The starting design was an antibody Fv of 225 residues, and modelling could not place it on its target, a bacterial CBS domain-containing protein, with any confidence. All structures and binding outcomes here came from computation, not measurement.

Target sequence: MPEPEQVTRVKDVMRKDVVTIDGTATIIDALHLMTENSIKSLVITPHSETDAYGIVTFTDIAKKIVASDERIEMLNVFDIMTKPCIAVRGNLNIRYAVKLLTDLNISRAIVVDGDILKGIVSLSDIIKMLTKGIK

Starting design: VH: EVQLVESGGGLVQPGGSLRLSCAASGYSITYRRTHWVRQAPGKGLEWIGGIYAEEGDIIFSPKFKGRFTISADTSKNTAYLQMNSLRAEDTAVYYCARVGYSGELDYWGQGTLVTVSS VL: DIQMTQSPSSLSASVGDRVTITCRASSSDERLVIHWYQQKPGKAPKLLIYSTRLLQSGVPSRFSGSRSGTDFTLTISSLQPEDFATYYCQQSDDKYTFGQGTKVEIK

Folding the sequences together gives this model.
């Protein structure tokens, strides 16, 4: 009987340097934070132990600006964010993470361990990991 | 307002036991992690371990496993550090701290002094 | 366990100086993050920077964090009298570990 294969898990590919923002922040503040950190998404931490995580992406902001007549300076993060955001555990096999992301038509999920935000996993991070091995 | 208050420190003889308490207010310890950190006089910070009561998850530094145990009473919003078989080198200020959403220790108590001496 | 080796162990500096403290991780994980704490004599530690570079609320902007490879750096751009303290780095990725501390003394 062959030995179990070594599996690649979400925690092996996720970004751990997650930047957070408060939901009451302005979209202008969110865009500045994204550009300062060269990132395309921010996580909104819960307001209380009964609240959920949220996420806002550069794409979400762009769609809101382009697709609607709303002015960017009048918007707050909570006006655009997705809440609850999709969360996975670090031990999840990346094959199922990819399936989840593609089935839901989203590019990324947060990674949590109970109440602790451990990172963000994205389709692009998974692809980068896989192509490093291929060359 | 988030606060943590340690209590139960004092003078104890080698081989003795002591139970420290970490009373939390302004949040529920059930849904947040509480960690214990100690600091011997003139020395650096040393992580002991922690508890996540929601999932019953307890983690320890390998150095302290077996002599120390960690528990929580969610009805009292209080975490505990039980220390057994105490030695002189366990003399330190003991802090409890809450773990923030990114794994940082965002709120600390004032500390309680434990002195192990004959 | 991931070890954090902090340097220097102490330094003396004047008000207005730029101060740099380094923490080196034993892990090769490119995505490791760390946190920085300030501790004044007789007081509990206080969080300064979390997730390598993010400033805690209420912390002056003269404090900053950065990373190069396995080296993490805390910088105080213009040292103030209230910055006399011992500084600790800490990782939370694999069972928490602290650096040994850096004592900053003001001349």
């Amino acid at each position: 009987m062959p030995e179990p294969e070594q599996v690649t898990r979400v925690k092996d590919v996720m970004r751990k340097d997650v930047v957070t923002i408060d939901g009451t922040a302005t979209i202008i503040d969110a865009l500045h934070l994204m550009t300062e950190n060269s990132i395309k998404s921010l996580v909104i931490t819960p307001h209380s132990e009964t609240d959920a995580y949220g996420i806002v992406t550069f794409t979400d902001i762009a769609k809101k600006i382009v697709a609607s007549d709303e002015r960017i300076e009048m918007l707050n993060v909570f006006d655009i964010m997705t809440k609850p955001c999709i969360a996975v555990r670090g031990n999840l096999n990346i094959r199922y993470a990819v399936k989840l992301l593609t089935d839901l038509n989203i590019s990324r999920a947060i990674v949590v361990d109970g109440d602790i935000l451990k990172g963000i996993v994205s389709l692009s991070d998974i692809i980068k990991m896989l192509t490093k091995g291929i060359k | 307002e988030v606060q943590l208050v340690e209590s139960g420190g004092g003078l104890v003889q080698p081989g003795g036991s002591l139970r420290l308490s970490c009373a939390a207010s302004g949040y529920s310890i059930t849904y947040r992690r509480t960690h214990w950190v100690r600091q011997a006089p003139g020395k650096g910070l040393e992580w002991i371990g922690g508890i996540y009561a929601e999932e019953g998850d307890i983690i320890f530094s390998p150095k302290f496993k077996g002599r120390f145990t960690i528990s929580a009473d969610t009805s009292k919003n209080t975490a505990y550090l039980q220390m057994n078989s105490l030695r002189a080198e366990d003399t330190a200020v003991y802090y409890c701290a809450r773990v923030g959403y990114s794994g940082e220790l965002d709120y600390w108590g004032q500390g309680t002094l434990v002195t192990v001496s004959s | 366990d991931i070890q954090m080796t902090q340097s220097p162990s102490s330094l003396s500096a004047s008000v207005g100086d730029r101060v740099t403290i380094t923490c080196r991780a034993s892990s090769s994980d490119e995505r490791l993050v760390i946190h920085w704490y300030q501790q004044k004599p007789g007081k509990a530690p206080k969080l300064l920077i979390y997730s390598t570079r993010l400033l805690q609320s209420g912390v002056p902007s003269r404090f900053s964090g950065s990373r190069s490879g396995t080296d993490f750096t805390l910088t105080i751009s213009s040292l103030q009298p209230e910055d006399f303290a011992t500084y600790y780095c800490q990782q939370s990725d694999d069972k928490y570990t602290f650096g040994q501390g850096t004592k900053v003394e003001i001349k």

Residues are numbered sequentially along each chain, not by an antibody numbering scheme, and the binder's residues are marked heavy or light.

## Variant 1: heavy 29

Changing I to V at position 29 of the heavy chain made predicted binding far stronger. The Fv now adopted a defined pose, yet heavy V29, in CDR-H1, made no lasting contact with the target. Valine is one methylene smaller than isoleucine and may have let the loop settle differently, but the contacts did not explain the gain. This variant became the current lead.

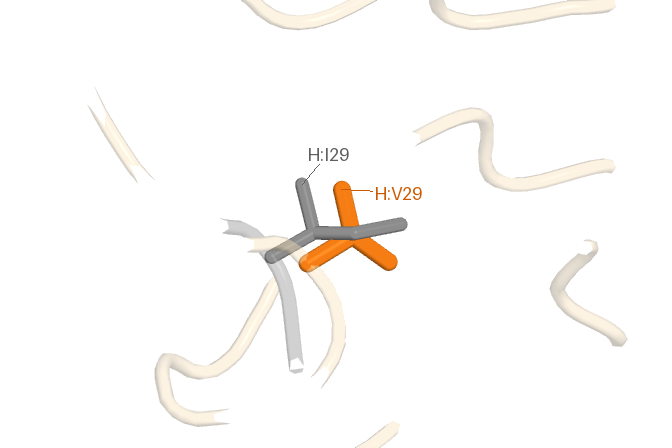
I to V at heavy position 29, with the old side chain gray and the new one orange; target residues, blue in other close-ups, are too distant to appear. Here and below, any dashes link polar atoms that lie close in one sampled model; the discussion ignores those that don't recur across predictions.

## Variant 2: heavy 55 and light 29

With E to K at heavy position 55 and D to S at light position 29, the binder was expected to bind far less avidly than the current lead. Heavy E55, in CDR-H2, had lain near the like-charged target D113, while light D29, in CDR-L1, had formed a salt bridge with target K16. After the changes, the Fv could no longer be placed reliably. Losing the salt bridge was a plausible cause, but the charge reversal could also have contributed. Neither change was kept.

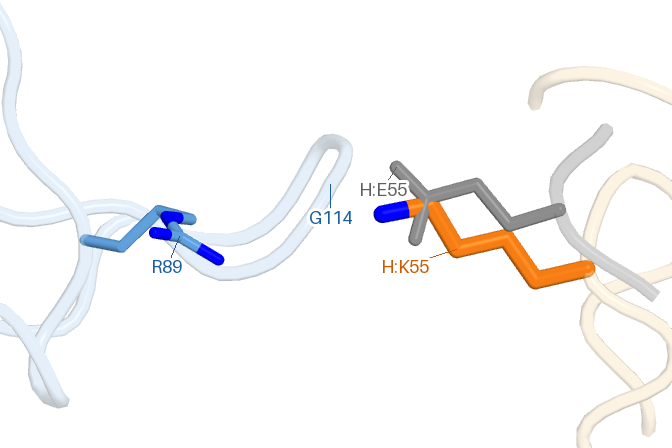
E to K at heavy position 55, with target R89 and G114.

## Variant 3: light 33

Following a change of V to Y at light position 33, the binder was predicted to bind much more weakly. This CDR-L1 valine had rested against target loop residues K16 and D17, and with tyrosine no dependable pose emerged. The aromatic ring was probably too large for the space, and valine was retained.

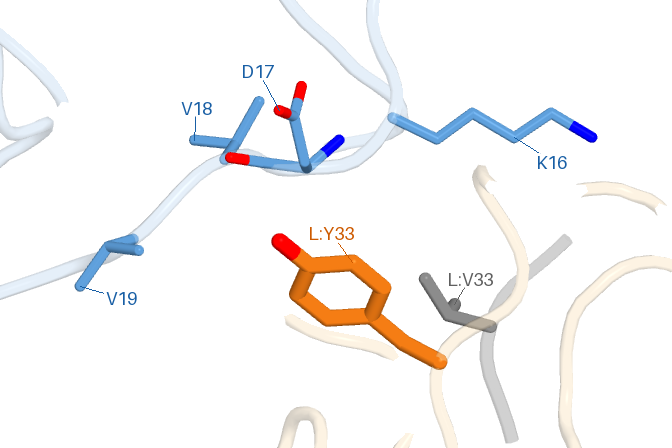
V to Y at light position 33, with target K16, D17, V18 and V19.

## Variant 4: light 92

Changing S to W at light position 92 reduced modelled binding. The CDR-L3 serine had only grazed target K118, whereas tryptophan lay against target strand residues I116 and K118. Light D93 also gained a backbone hydrogen bond to target K118, but heavy Y52 lost its hydrogen bond to the backbone of target D115. The bulky ring may have shifted the interface, gaining local contact at a greater cost elsewhere. The change was dropped.

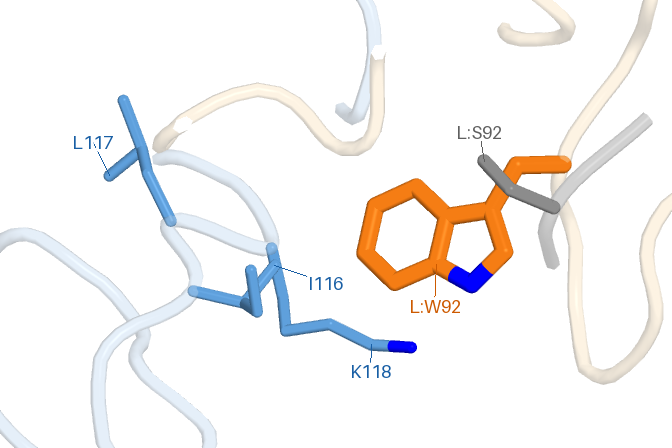
S to W at light position 92, with target I116, L117 and K118.

## Variant 5: heavy 30 and light 54

Together, T to L at heavy position 30 and L to M at light position 54 boosted predicted affinity. Heavy position 30, in CDR-H1, had no persistent target contact with either side chain. In CDR-L2, light M54 sat against target V19, as leucine had. Flexible methionine may have fitted this hydrophobic strand residue better, but the contacts revealed no difference and neither change was tested alone. Both entered the current lead.

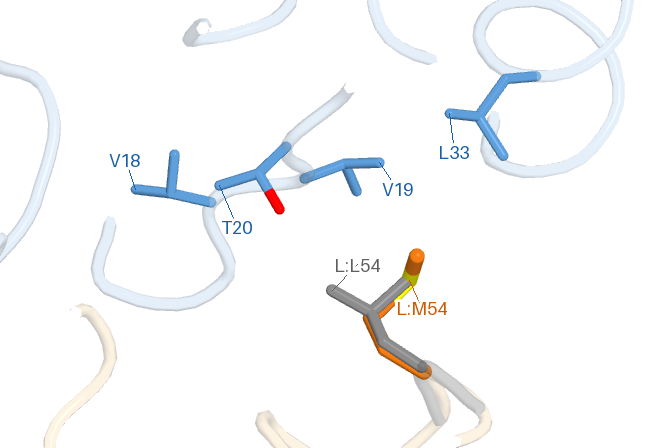
L to M at light position 54, with target V18, V19, T20 and L33.

## Variant 6: heavy 54 and 103

With E to K at heavy position 54 and G to A at heavy position 103, the binder was computed to hold the target more tightly. Heavy position 54, in CDR-H2, had no stable contact before or after, and heavy position 103, in CDR-H3, continued to brush target I116. Lysine might have suited the acidic region around target D113 and D115 at long range, or alanine might have stiffened its loop. The contacts established neither explanation. Both changes were carried forward.

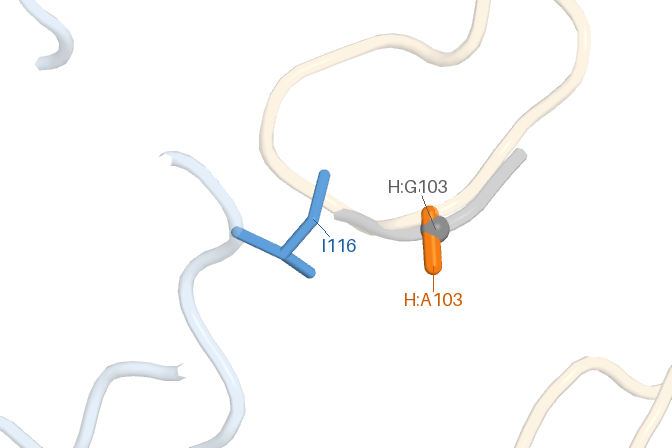
G to A at heavy position 103, with target I116.

## Variant 7: light 53

Changing R to T at light position 53 made essentially no difference to predicted binding. Both residues at this CDR-L2 position only skimmed N37, in a target helix, so the long, charged side chain apparently contributed little at this stage. The current lead kept its arginine.

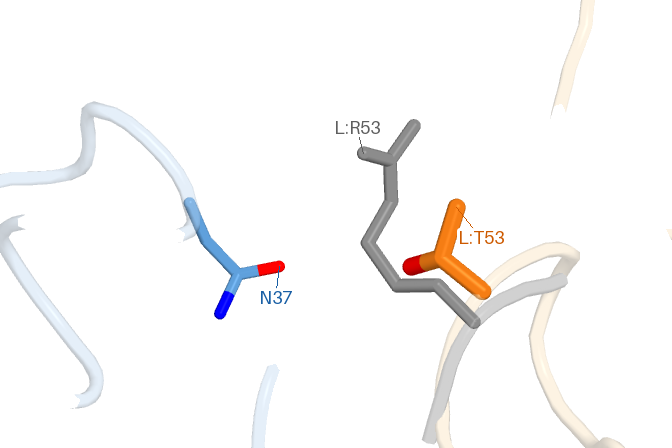
R to T at light position 53, with target N37.

## Variant 8: heavy 55

The binder with E to M at heavy position 55 was expected to bind about as avidly as the current lead. Methionine removed the negative charge near target D113 but found no regular contact of its own. Glutamate therefore seemed neither essential nor a serious liability, and it stayed. This cast more suspicion on the loss of light D29 in variant 2, although a neutral methionine could not show how lysine would behave.

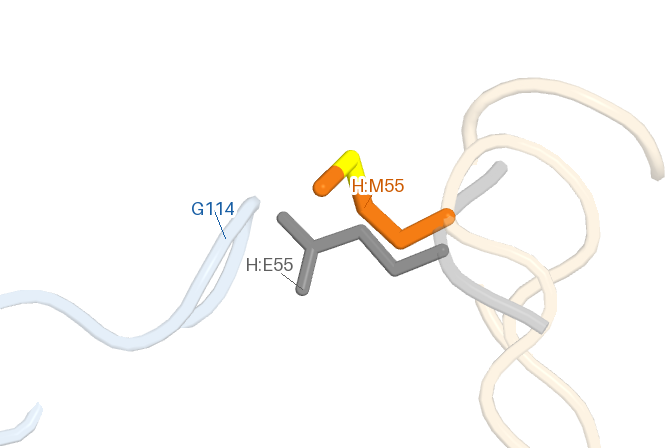
E to M at heavy position 55, with target G114.

## Variant 9: heavy 103

Following a change of A to S at heavy position 103, modelled binding was about as strong as before. Alanine had made glancing contact with target I116, and serine did so with both I116 and K118. The added hydroxyl formed no hydrogen bond to the target, which may explain its lack of effect. Alanine remained.

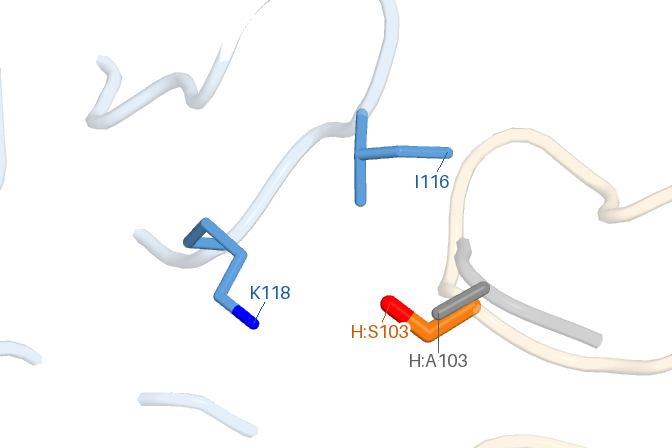
A to S at heavy position 103, with target I116 and K118.

## Variant 10: heavy 102

Changing S to L at heavy position 102 boosted predicted binding. The CDR-H3 serine had scarcely reached target T20 and L117, whereas leucine nestled against target V18 and L117. Light R53 also came into closer contact with target N37. The likeliest reason for the gain was that a larger nonpolar side chain covered a hydrophobic patch that serine could not. This variant became the current lead.

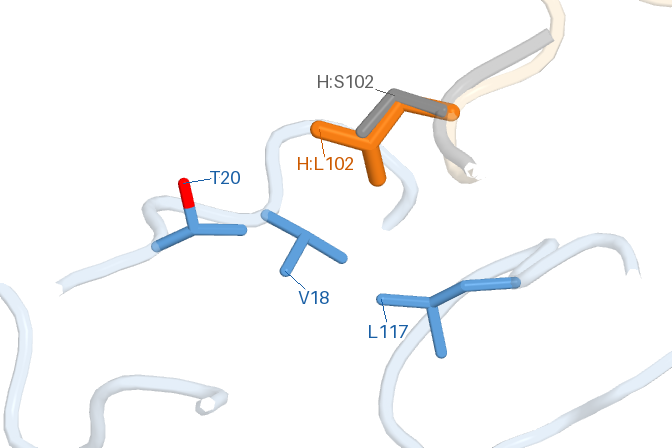
S to L at heavy position 102, with target V18, T20 and L117.

## Variant 11: heavy 52 and light 31

With Y to H at heavy position 52 and R to D at light position 31, the binder was predicted to hold the target more loosely. Heavy Y52, in CDR-H2, had lain against target G114 and D115 and hydrogen bonded to the latter's backbone; the smaller histidine hardly reached either. Light R31, in CDR-L1, had leaned on target D12 and K16 and hydrogen bonded to the backbone of target K11, D12 and M14. Aspartate contacted target R15 and K16 and removed the like-charge pairing with K16, but made none of those bonds.

Elsewhere, heavy Y101 gained contact with target D115 and light D93 a backbone hydrogen bond to target K118, while heavy L102 lost contact with target V18 and light V33 with target K16. The lost hydrogen bonds probably outweighed the better charge match, although the two changes could not be separated. Both were discarded.

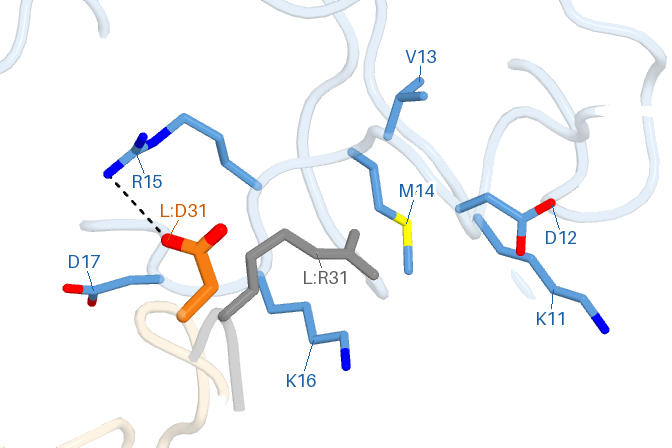
R to D at light position 31, with target residues K11 through D17.

## Variant 12: heavy 101 and 102

The combination of Y to L at heavy position 101 and L to R at heavy position 102 severely compromised predicted affinity. Heavy Y101 had rested against target T45, P46 and Y53. Its replacement kept the backbone hydrogen bond with target L117 but exchanged contact with target Y53 for D115. Heavy R102 still lay against target L117 and hydrogen bonded to the backbone of target K16, V18 and L117, but no longer covered V18.

Farther away, heavy R32 lost contact with target E49, and light Y50 and R53 lost hydrogen bonds to target T20 and N37, respectively. Removing the ring, putting a charge on a hydrophobic patch, or both may have unseated the Fv. The current lead was unchanged.

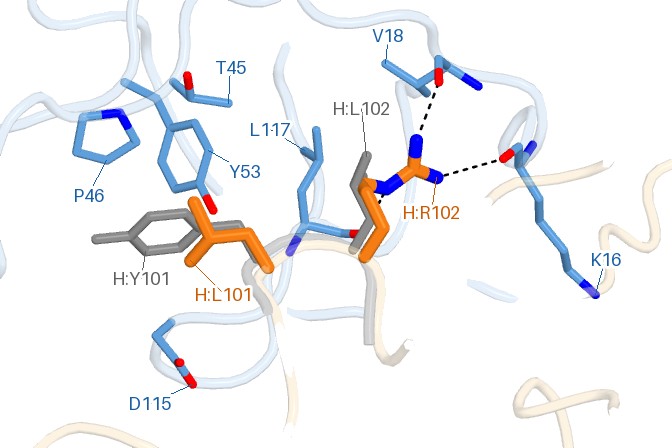
Y to L at heavy position 101 and L to R at heavy position 102, with target K16, V18, T45, P46, Y53, D115 and L117.

## Variant 13: heavy 31 and 33

Changing Y to F at heavy position 31 and R to S at heavy position 33, both in CDR-H1, left computed binding about the same. Either ring lay against target E49. Heavy R33 had formed salt bridges with target D113 and D115, bonded to the D113 backbone and contacted target I116, whereas serine hydrogen bonded to target D115 through its side chain and backbone.

Heavy R32 and Y101 gained hydrogen bonds to the backbone of target D115 and P46, respectively, and heavy A103 settled against target I116. Meanwhile, heavy S28 and R32 lost contacts with target E49, and light Y50 its bond to target T20. Gains and losses apparently balanced, and neither change was adopted.

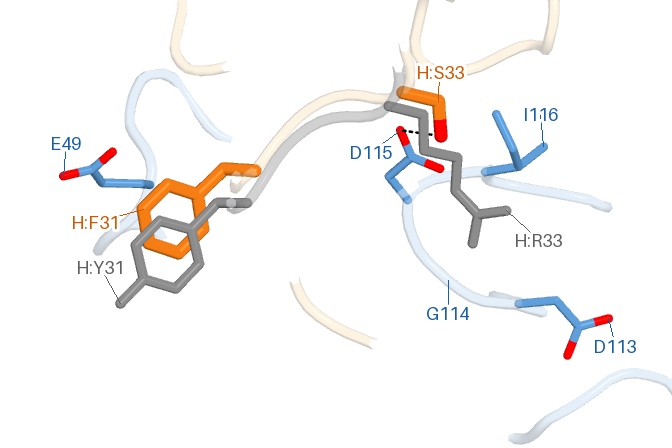
R to S at heavy position 33 and Y to F at heavy position 31, with target E49 and D113 through I116.

## Variant 14: heavy 27 and light 50

With Y to I at heavy position 27 and Y to R at light position 50, the binder was expected to bind about as avidly as the current lead. Heavy position 27, in CDR-H1, still only grazed target E49. At light position 50, in the framework, arginine preserved the hydrogen bond to target T20. Heavy R33 gained close contact with target D115, and heavy L102 shifted from target V18 to T20. Each new residue seemed to fill the old one's role, and neither was kept.

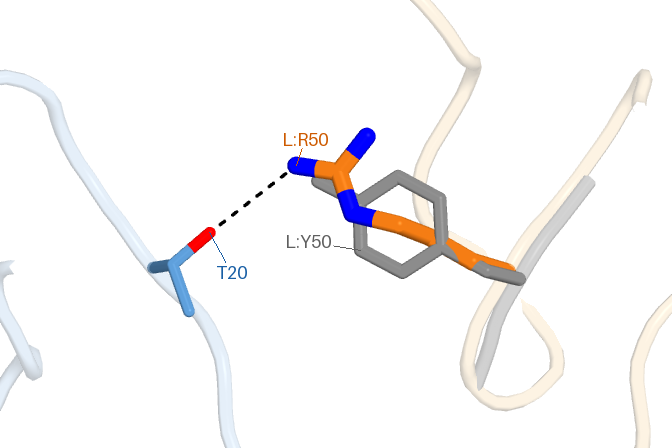
Y to R at light position 50, with target T20.

## The final design

Variant 10 was the best overall, with predicted binding far stronger than at the start. It carried heavy V29, L30, K54, L102 and A103, together with light M54.

Final design: VH: EVQLVESGGGLVQPGGSLRLSCAASGYSVLYRRTHWVRQAPGKGLEWIGGIYAKEGDIIFSPKFKGRFTISADTSKNTAYLQMNSLRAEDTAVYYCARVGYLAELDYWGQGTLVTVSS VL: DIQMTQSPSSLSASVGDRVTITCRASSSDERLVIHWYQQKPGKAPKLLIYSTRMLQSGVPSRFSGSRSGTDFTLTISSLQPEDFATYYCQQSDDKYTFGQGTKVEIK

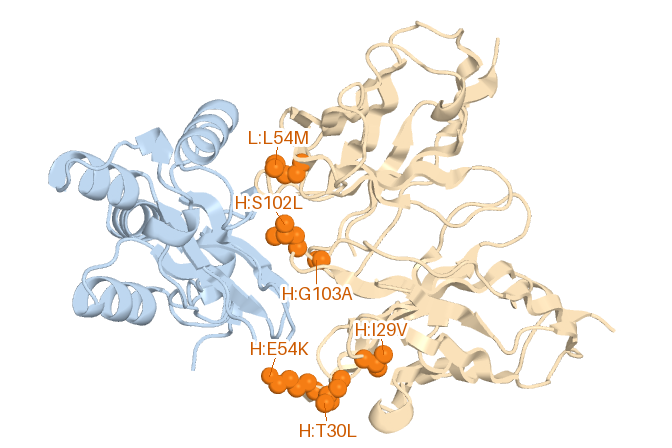
The final complex, with the target pale blue, the binder pale orange and side chains that differ from the start as orange spheres.

The predictions favored a CDR-H3 with an aromatic heavy Y101 against target T45, P46 and Y53, and a nonpolar heavy L102 over target V18 and L117. They also favored valine over isoleucine at heavy position 29, despite its lack of direct contact. Heavy R32, R33 and Y52 met target D113 to D115 with positive charge and hydrogen bonds, though R33 appeared replaceable. Around target K16, the favored arrangement had acidic light D29 and D93 for salt bridges, a compact light V33, and light R31 donating hydrogen bonds to the target backbone. Hydrophobic light M54 covered target V19.

Heavy positions 27, 31, 55 and 103 and light positions 50 and 53 each tolerated an alternative. The predictions disfavored large rings at light positions 33 and 92, as well as paired changes that removed the light D29 salt bridge, gave up the hydrogen bonds of heavy Y52 and light R31, or replaced the tyrosine and leucine of CDR-H3 with leucine and arginine.